The target is the MaoC family dehydratase N-terminal domain-containing protein from Calidifontibacillus erzurumensis.

Target sequence: MHYSSFIGKKTETVSIIIPRNIVREYAETVGLSLDIYTDVEKAREAGYPDLVLPATYPVLFWRYVKIPWLDLNLPLIHGKQSFSYNEPLVANQTYDCFIQLTDVSEKEKGNFLLQFLTHRLVITKNGDEAATATSVLILKNEKK

Starting minibinder: MSKKTVDLAGVPFPFIAESEENPLPYEEFIKKLAKLELVVDENGNVYPKKGAIPGWTFRGKRIK

Computed backbone of the complex, before any changes:
Amino acid sequence: MHYSSFIGKKTETVSIIIPRNIVREYAETVGLSLDIYTDVEKAREAGYPDLVLPATYPVLFWRYVKIPWLDLNLPLIHGKQSFSYNEPLVANQTYDCFIQLTDVSEKEKGNFLLQFLTHRLVITKNGDEAATATSVLILKNEKK
Amino acid sequence: MSKKTVDLAGVPFPFIAESEENPLPYEEFIKKLAKLELVVDENGNVYPKKGAIPGWTFRGKRIK
Repeated sequence: MHYSSFIGKKTETVSIIIPRNIVREYAETVGLSLDIYTDVEKAREAGYPDLVLPATYPVLFWRYVKIPWLDLNLPLIHGKQSFSYNEPLVANQTYDCFIQLTDVSEKEKGNFLLQFLTHRLVITKNGDEAATATSVLILKNEKK
Repeated sequence: MSKKTVDLAGVPFPFIAESEENPLPYEEFIKKLAKLELVVDENGNVYPKKGAIPGWTFRGKRIK
């Protein structure tokens, strides 16, 4: 696949709400320690309007977005992750989300061609960027 | 960004954080990521609080 022809392409935007109970259950299941994920009164005392999504949570927003240029069933390798926050993500708030392919590079390694696909997941609220999660994904293909 | 300090326990926003390069199968990455908590210290450095995974970590900084 010639992913470089899709650089700059954005998915359709989806509206996402994460219910409070989903944030709480997630935090409890994976063993996160901060009260702002599970106790609404503690979250509000800390200055948040509701339970706070854990800082790494935005990567899971990929599940809500259809990506026309990438088959997620491929044997993807995750290479690098970054997060940028302007404001916390909060339960029961409506966010808009899309994913953009921002870069493609290739490297040869032995009999393999490695394709590095940089995707930026962008989360907005009321037209303003709230957070981003940028993932470098790697596809490894045998050369022919 | 608001410079007025409301004492927001635990996580002063805004911030940026990046992982090191550490290639993993995607499903393994997701499992490890789910167990990490990112926190910001009093100096504005971002790091994992719990569940640091050998060979995989984040570094970052509070923005302003």

All structures and binding effects described here come from computation, not measurement.

## Mutant 1: Y26R

Here Y26R is examined. Y26, in the binder's helix, makes a backbone hydrogen bond with target L76 and lies against L76, H78 and L137. Predicted binding is enhanced by the replacement, and this mutant becomes the current lead.

R26 keeps the backbone bond and the contacts with target L76 and H78, though not L137. An aromatic ring seems unnecessary here, but no new contact explains the gain.

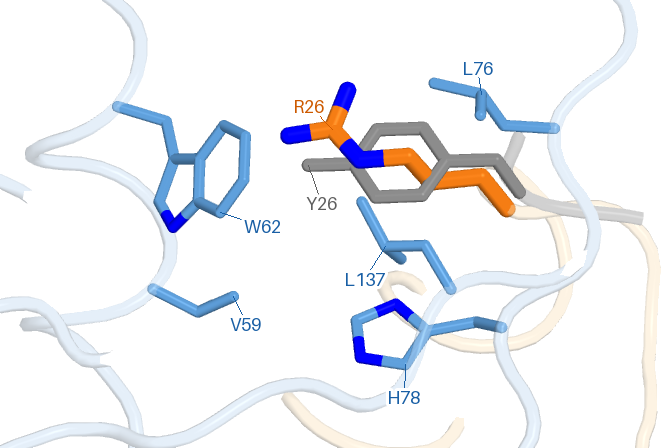
Y26R near target W62, L76, H78 and L137, with the old side chain gray, the new one orange and target residues blue. Only one of the repeated predictions is pictured each time, with dashes for its possible hydrogen bonds; a bond that most other predictions lack is treated as absent in the text.

## Mutant 2: L38I

L38I alters a residue in the binder's second strand that rests on target A55. The mutant is predicted to perform about like the current lead, so L38 stays.

I38 also rests on target A55, which suggests that either branching pattern fits. Elsewhere, binder D7 gains contact with target I36, while binder K49 loses a hydrogen bond to target S33.

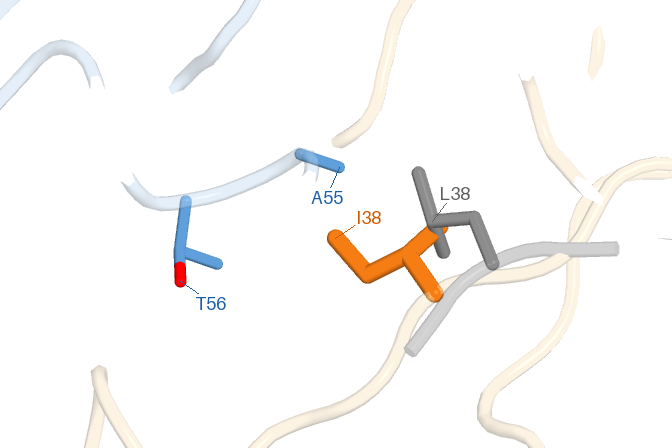
L38I beside target A55 and T56.

## Mutant 3: D7N and L24D

D7N and L24D both fall in binder loops. D7 grazes target Y48, and L24 shares a backbone hydrogen bond with target H78. The binder bearing both is predicted to stick far worse than the current lead, and neither is kept.

The mutant cannot be placed reliably on the target, so its contacts are unknown. The loss could come from either replacement or both.

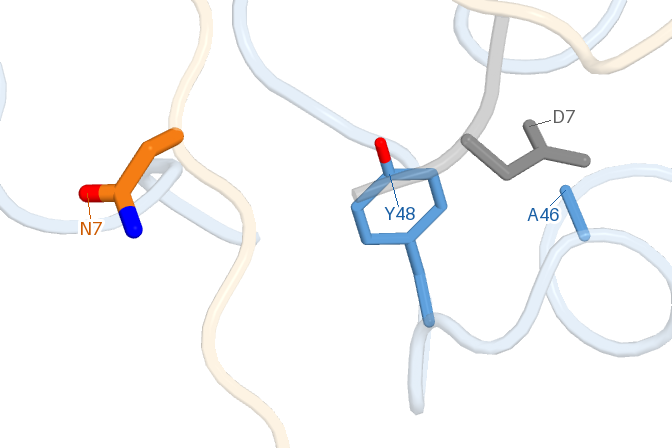
D7N laid onto the earlier pose, near target A46 and Y48.

## Mutant 4: P23F and K35E

P23F changes a binder loop residue that skims target I77, H78 and G79. K35E changes a helix residue that hydrogen-bonds to the backbone of target V30. If the binder undergoes both, its complex is expected to form more readily, and this mutant becomes the current lead.

F23 settles against target I77, G79, F116 and I138, while E35 only brushes target V30 and L32. The binder also shifts. Its F13 now meets target A55 and F83 and pairs with the F83 backbone, while its F15 and I16 leave target Y85 and S84, respectively. Covering a hydrophobic patch with the new ring plausibly helps, but neither replacement is tested alone.

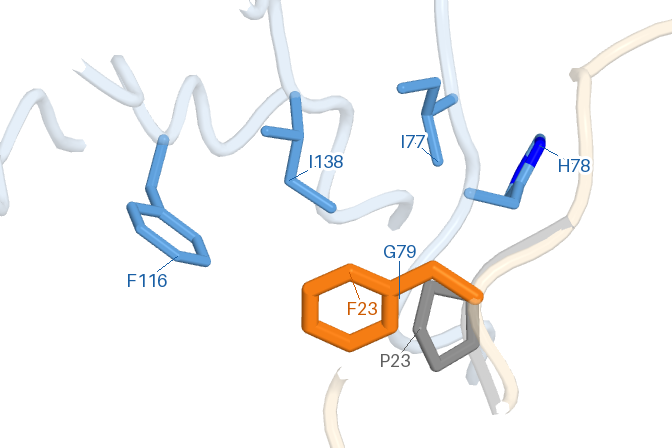
P23F with target I77, H78, G79, F116 and I138.

## Mutant 5: F13Q

F13Q sits in the binder's first strand, where F13 contacts target A55, F83 and Y85 and pairs with the F83 backbone. Carrying it, the binder is predicted to bind far worse than the current lead, so F13 stays.

Q13 finds no lasting contact and the pose moves. Backbone bonds from binder F15 and A17 to target Q81 and G79 disappear, as does the salt bridge from binder E20 to target K107. The ring probably anchors the strand on a nonpolar surface that suits glutamine poorly.

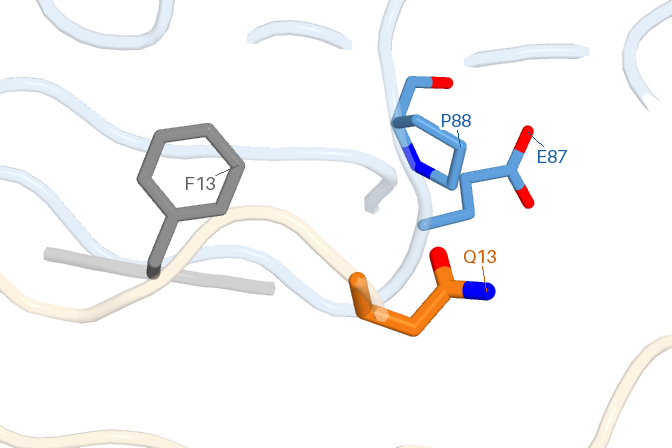
F13Q near target E87 and P88, with the old binder laid onto the new pose.

## Mutant 6: R26W

R26W returns to the binder's helix. In the current lead, R26 touches target L76, H78 and L137 and bonds to the L76 backbone. Much weaker binding is computed for this replacement, and R26 is retained.

W26 keeps those contacts and adds target W62 and L72, while binder K49 loses its bond to target S33. The added contacts do not explain the loss. Since arginine also beats tyrosine, the site may prefer a flexible, charged side chain to a bulky ring.

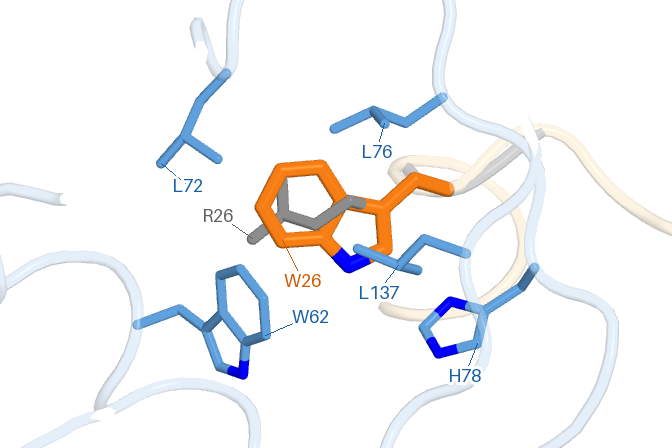
R26W among target W62, L72, L76, H78 and L137.

## Mutant 7: E37I

Here E37I is examined, in the binder's second strand. E37 lies along target L32, S33 and L34, hydrogen-bonding to the S33 side chain and the S33 and L34 backbone. Predicted binding is greatly diminished, and the replacement is dropped.

I37 touches only target L32, and binder K49 and K50 lose their bonds to target S33 and G31. This target loop appears to need a hydrogen-bond acceptor, which a hydrocarbon side chain cannot supply.

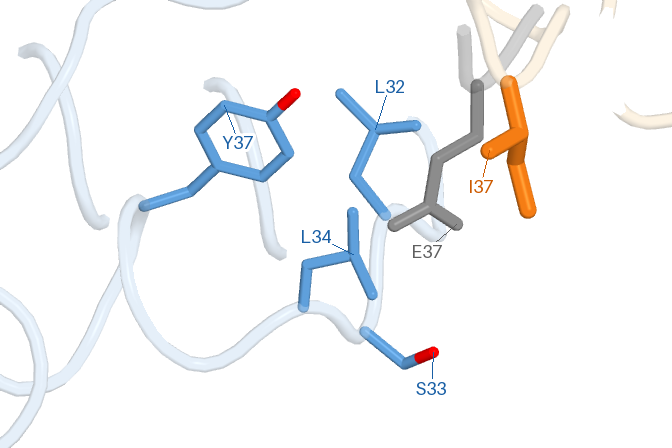
E37I beside target L32, S33, L34 and Y37.

## Mutant 8: E37L and W56Y

E37L replaces the same glutamate at the target's L32 to L34 loop. W56Y changes a residue in the binder's fourth strand that covers target H78, G79 and K80. The mutant is predicted to underperform the current lead by a wide margin and is set aside.

No dependable pose emerges. Like isoleucine, leucine lacks the carboxylate, which may be enough to explain the result, though W56Y could contribute.

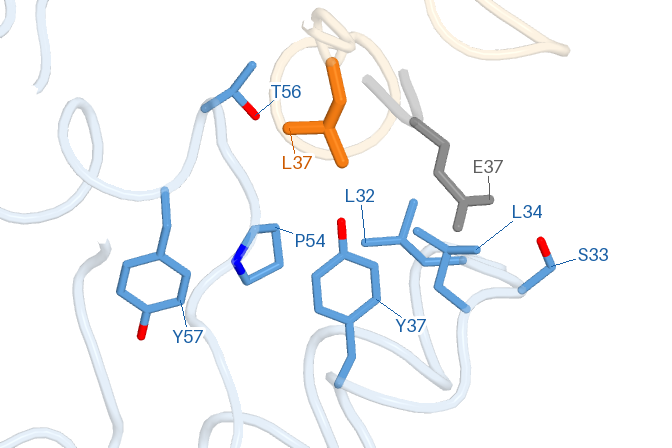
E37L laid onto the earlier pose, near target L32, S33, L34 and Y37.

## Mutant 9: L33R

L33R lies in the binder's helix, where L33 contacts target T56 and F83 and bonds through its backbone to T56. The binder bearing it is expected to stick far worse than the current lead, so L33 stays.

The mutant has no well-defined placement on the target. A long, charged side chain is probably costly to bury against this largely nonpolar patch.

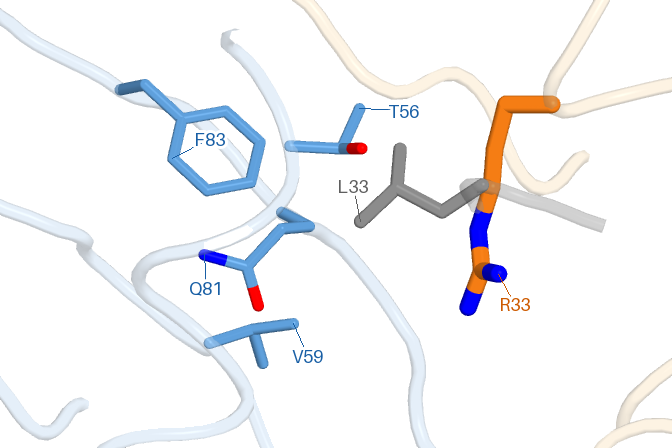
L33R with target T56, V59, Q81 and F83.

## Mutant 10: L36I

L36I changes a binder loop residue in marginal contact with target L32. If the binder undergoes this replacement, its complex is predicted to form more readily, and the mutant becomes the current lead.

I36 touches target L32 just as lightly, so the contacts do not explain the gain. Branching nearer the backbone might steady the binder's loop.

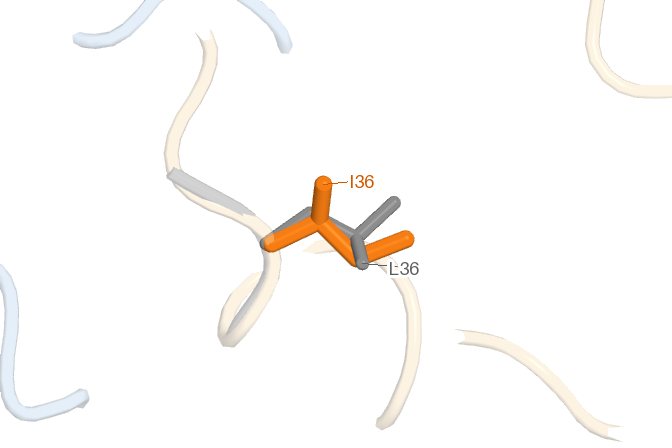
L36I, with no target residue close enough to be drawn.

## Mutant 11: F15M

F15M is in the binder's first strand, where F15 rests on target T56 and F83 and pairs with the Q81 backbone. Carrying it, the binder is modelled to bind far worse than the current lead, and F15 is kept.

The bound arrangement becomes uncertain. Methionine is also hydrophobic, so the flat, rigid shape of the ring probably matters.

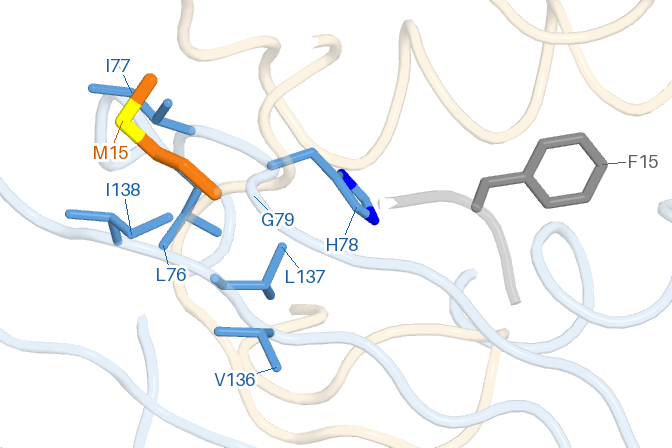
F15M laid onto the earlier pose, with target L76 to G79 and V136 to I138.

## Mutant 12: P14E

P14E alters a residue in the binder's first strand that only skirts target K80, Q81 and S82. Tighter binding is computed for this mutant, which becomes the current lead.

E14 forms a salt bridge with target K80 and both touches and hydrogen-bonds to target S82. Binder M1 gains contact with target L34 and I36, and binder E20 with target K107, while binder R26 leaves target H78. The matched charges likely help, and removing proline may also favor a regular strand.

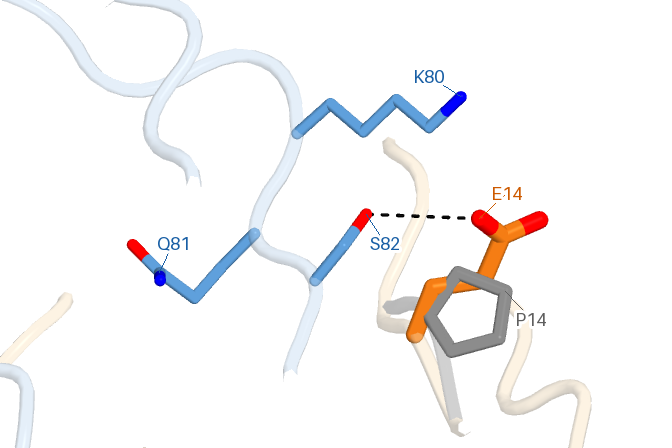
P14E beside target K80, Q81 and S82.

## Mutant 13: A17L and E35V

Here A17L and E35V are examined. A17, in the binder's first strand, sits against target G79 and pairs with its backbone, while E35 in the helix grazes target V30 and L32. Predicted binding is diminished, and neither is carried forward.

V35 remains peripheral. Binder L17 now pairs with target Q81 and binder F13 with target Y85, so the strand has slipped along its partner. Leucine may be too large for alanine's place, although the two effects are not separated.

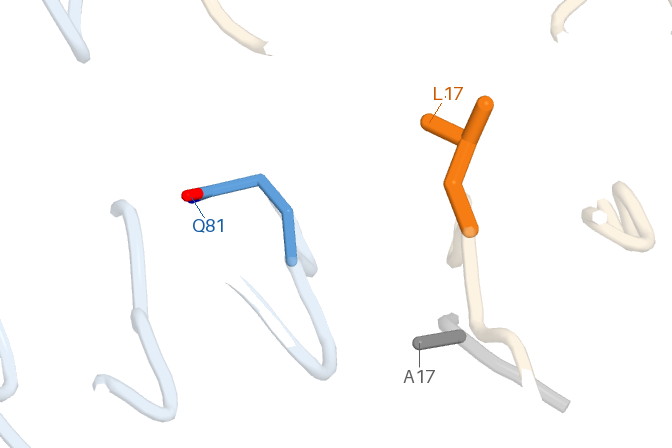
A17L near target Q81, with the old binder laid onto the new pose.

## Mutant 14: D7L

D7L falls in the binder's N-terminal loop, where D7 now contacts target P88. The mutant is predicted to fall far short of the current lead, so D7 stays.

L7 holds no consistent contact. Binder M1 leaves target L34 and I36, and binder K3 loses its backbone bond to target Y48. Aspartate may help shape the loop that presents these residues.

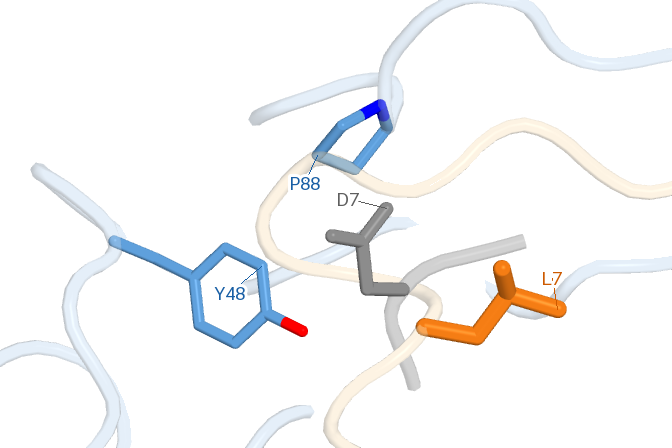
D7L with target Y48 and P88.

## Mutant 15: W56F

W56F changes the ring in the binder's fourth strand that spans target H78, G79 and K80. The binder bearing it is expected to stick worse than the current lead, and W56 is retained.

F56 reaches only target G79. The contacts of binder M1 and the K3 backbone bond are again lost, though binder L33 gains a backbone bond to target T56. The smaller ring probably covers too little of the target strand.

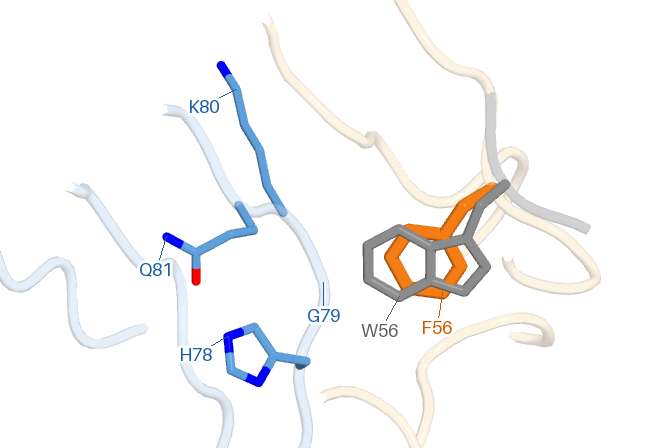
W56F beside target H78, G79, K80 and Q81.

## Mutant 16: L33F and K50R

L33F changes the binder helix residue resting on target T56, V59 and F83. K50R changes a third-strand residue that bonds to the backbone of target G31. If the binder undergoes both, its complex is predicted to form much less readily, and neither is kept.

F33 keeps leucine's contacts and adds target Q81, R50 preserves the bond to target G31, and binder D7 leaves target P88. These modest changes do not explain so large a loss. Crowding by the ring is possible, but K50R may share the cost.

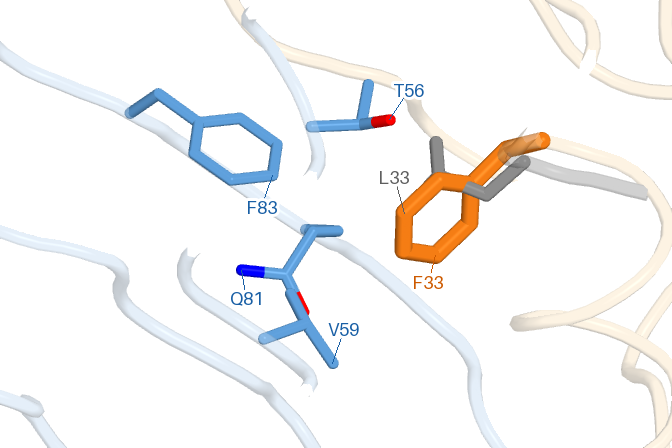
L33F among target T56, V59, Q81 and F83.

## Final design

The best design is mutant 12, which carries P14E, P23F, Y26R, K35E and L36I. It is predicted to bind far better than the starting minibinder, with a confidently modelled interface.

Final sequence: MSKKTVDLAGVPFEFIAESEENFLPREEFIKKLAEIELVVDENGNVYPKKGAIPGWTFRGKRIK

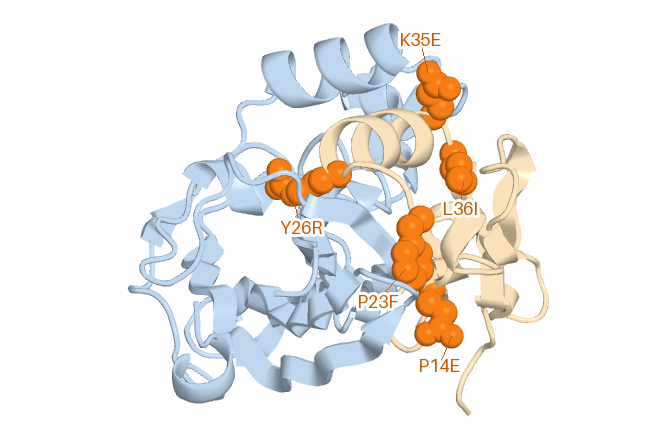
The final complex, with the target pale blue, the binder pale orange and side chains that differ from the start as orange spheres.

## What the target wants

The predictions favor backbone pairing along the target's L76 to Y85 stretch, supplied by binder G10, F13, F15, A17, L24 and R26. Around it, they favor phenylalanines at binder positions 13 and 15 against target F83, glutamate at 14 facing target K80 and S82, and tryptophan at 56 over target H78 to K80. A ring at binder position 23 and a small residue at 17 also look useful, though both rest on paired replacements.

Elsewhere in the binder, they favor glutamate at 37 for the target's S33 and L34, leucine at 33, arginine at 26, aspartate at 7 and isoleucine at 36, while 38 accepts leucine or isoleucine. They disfavor removing the rings at 13 or 15, shrinking the ring at 56, or placing hydrophobic residues at 7 or 37, arginine at 33 or tryptophan at 26.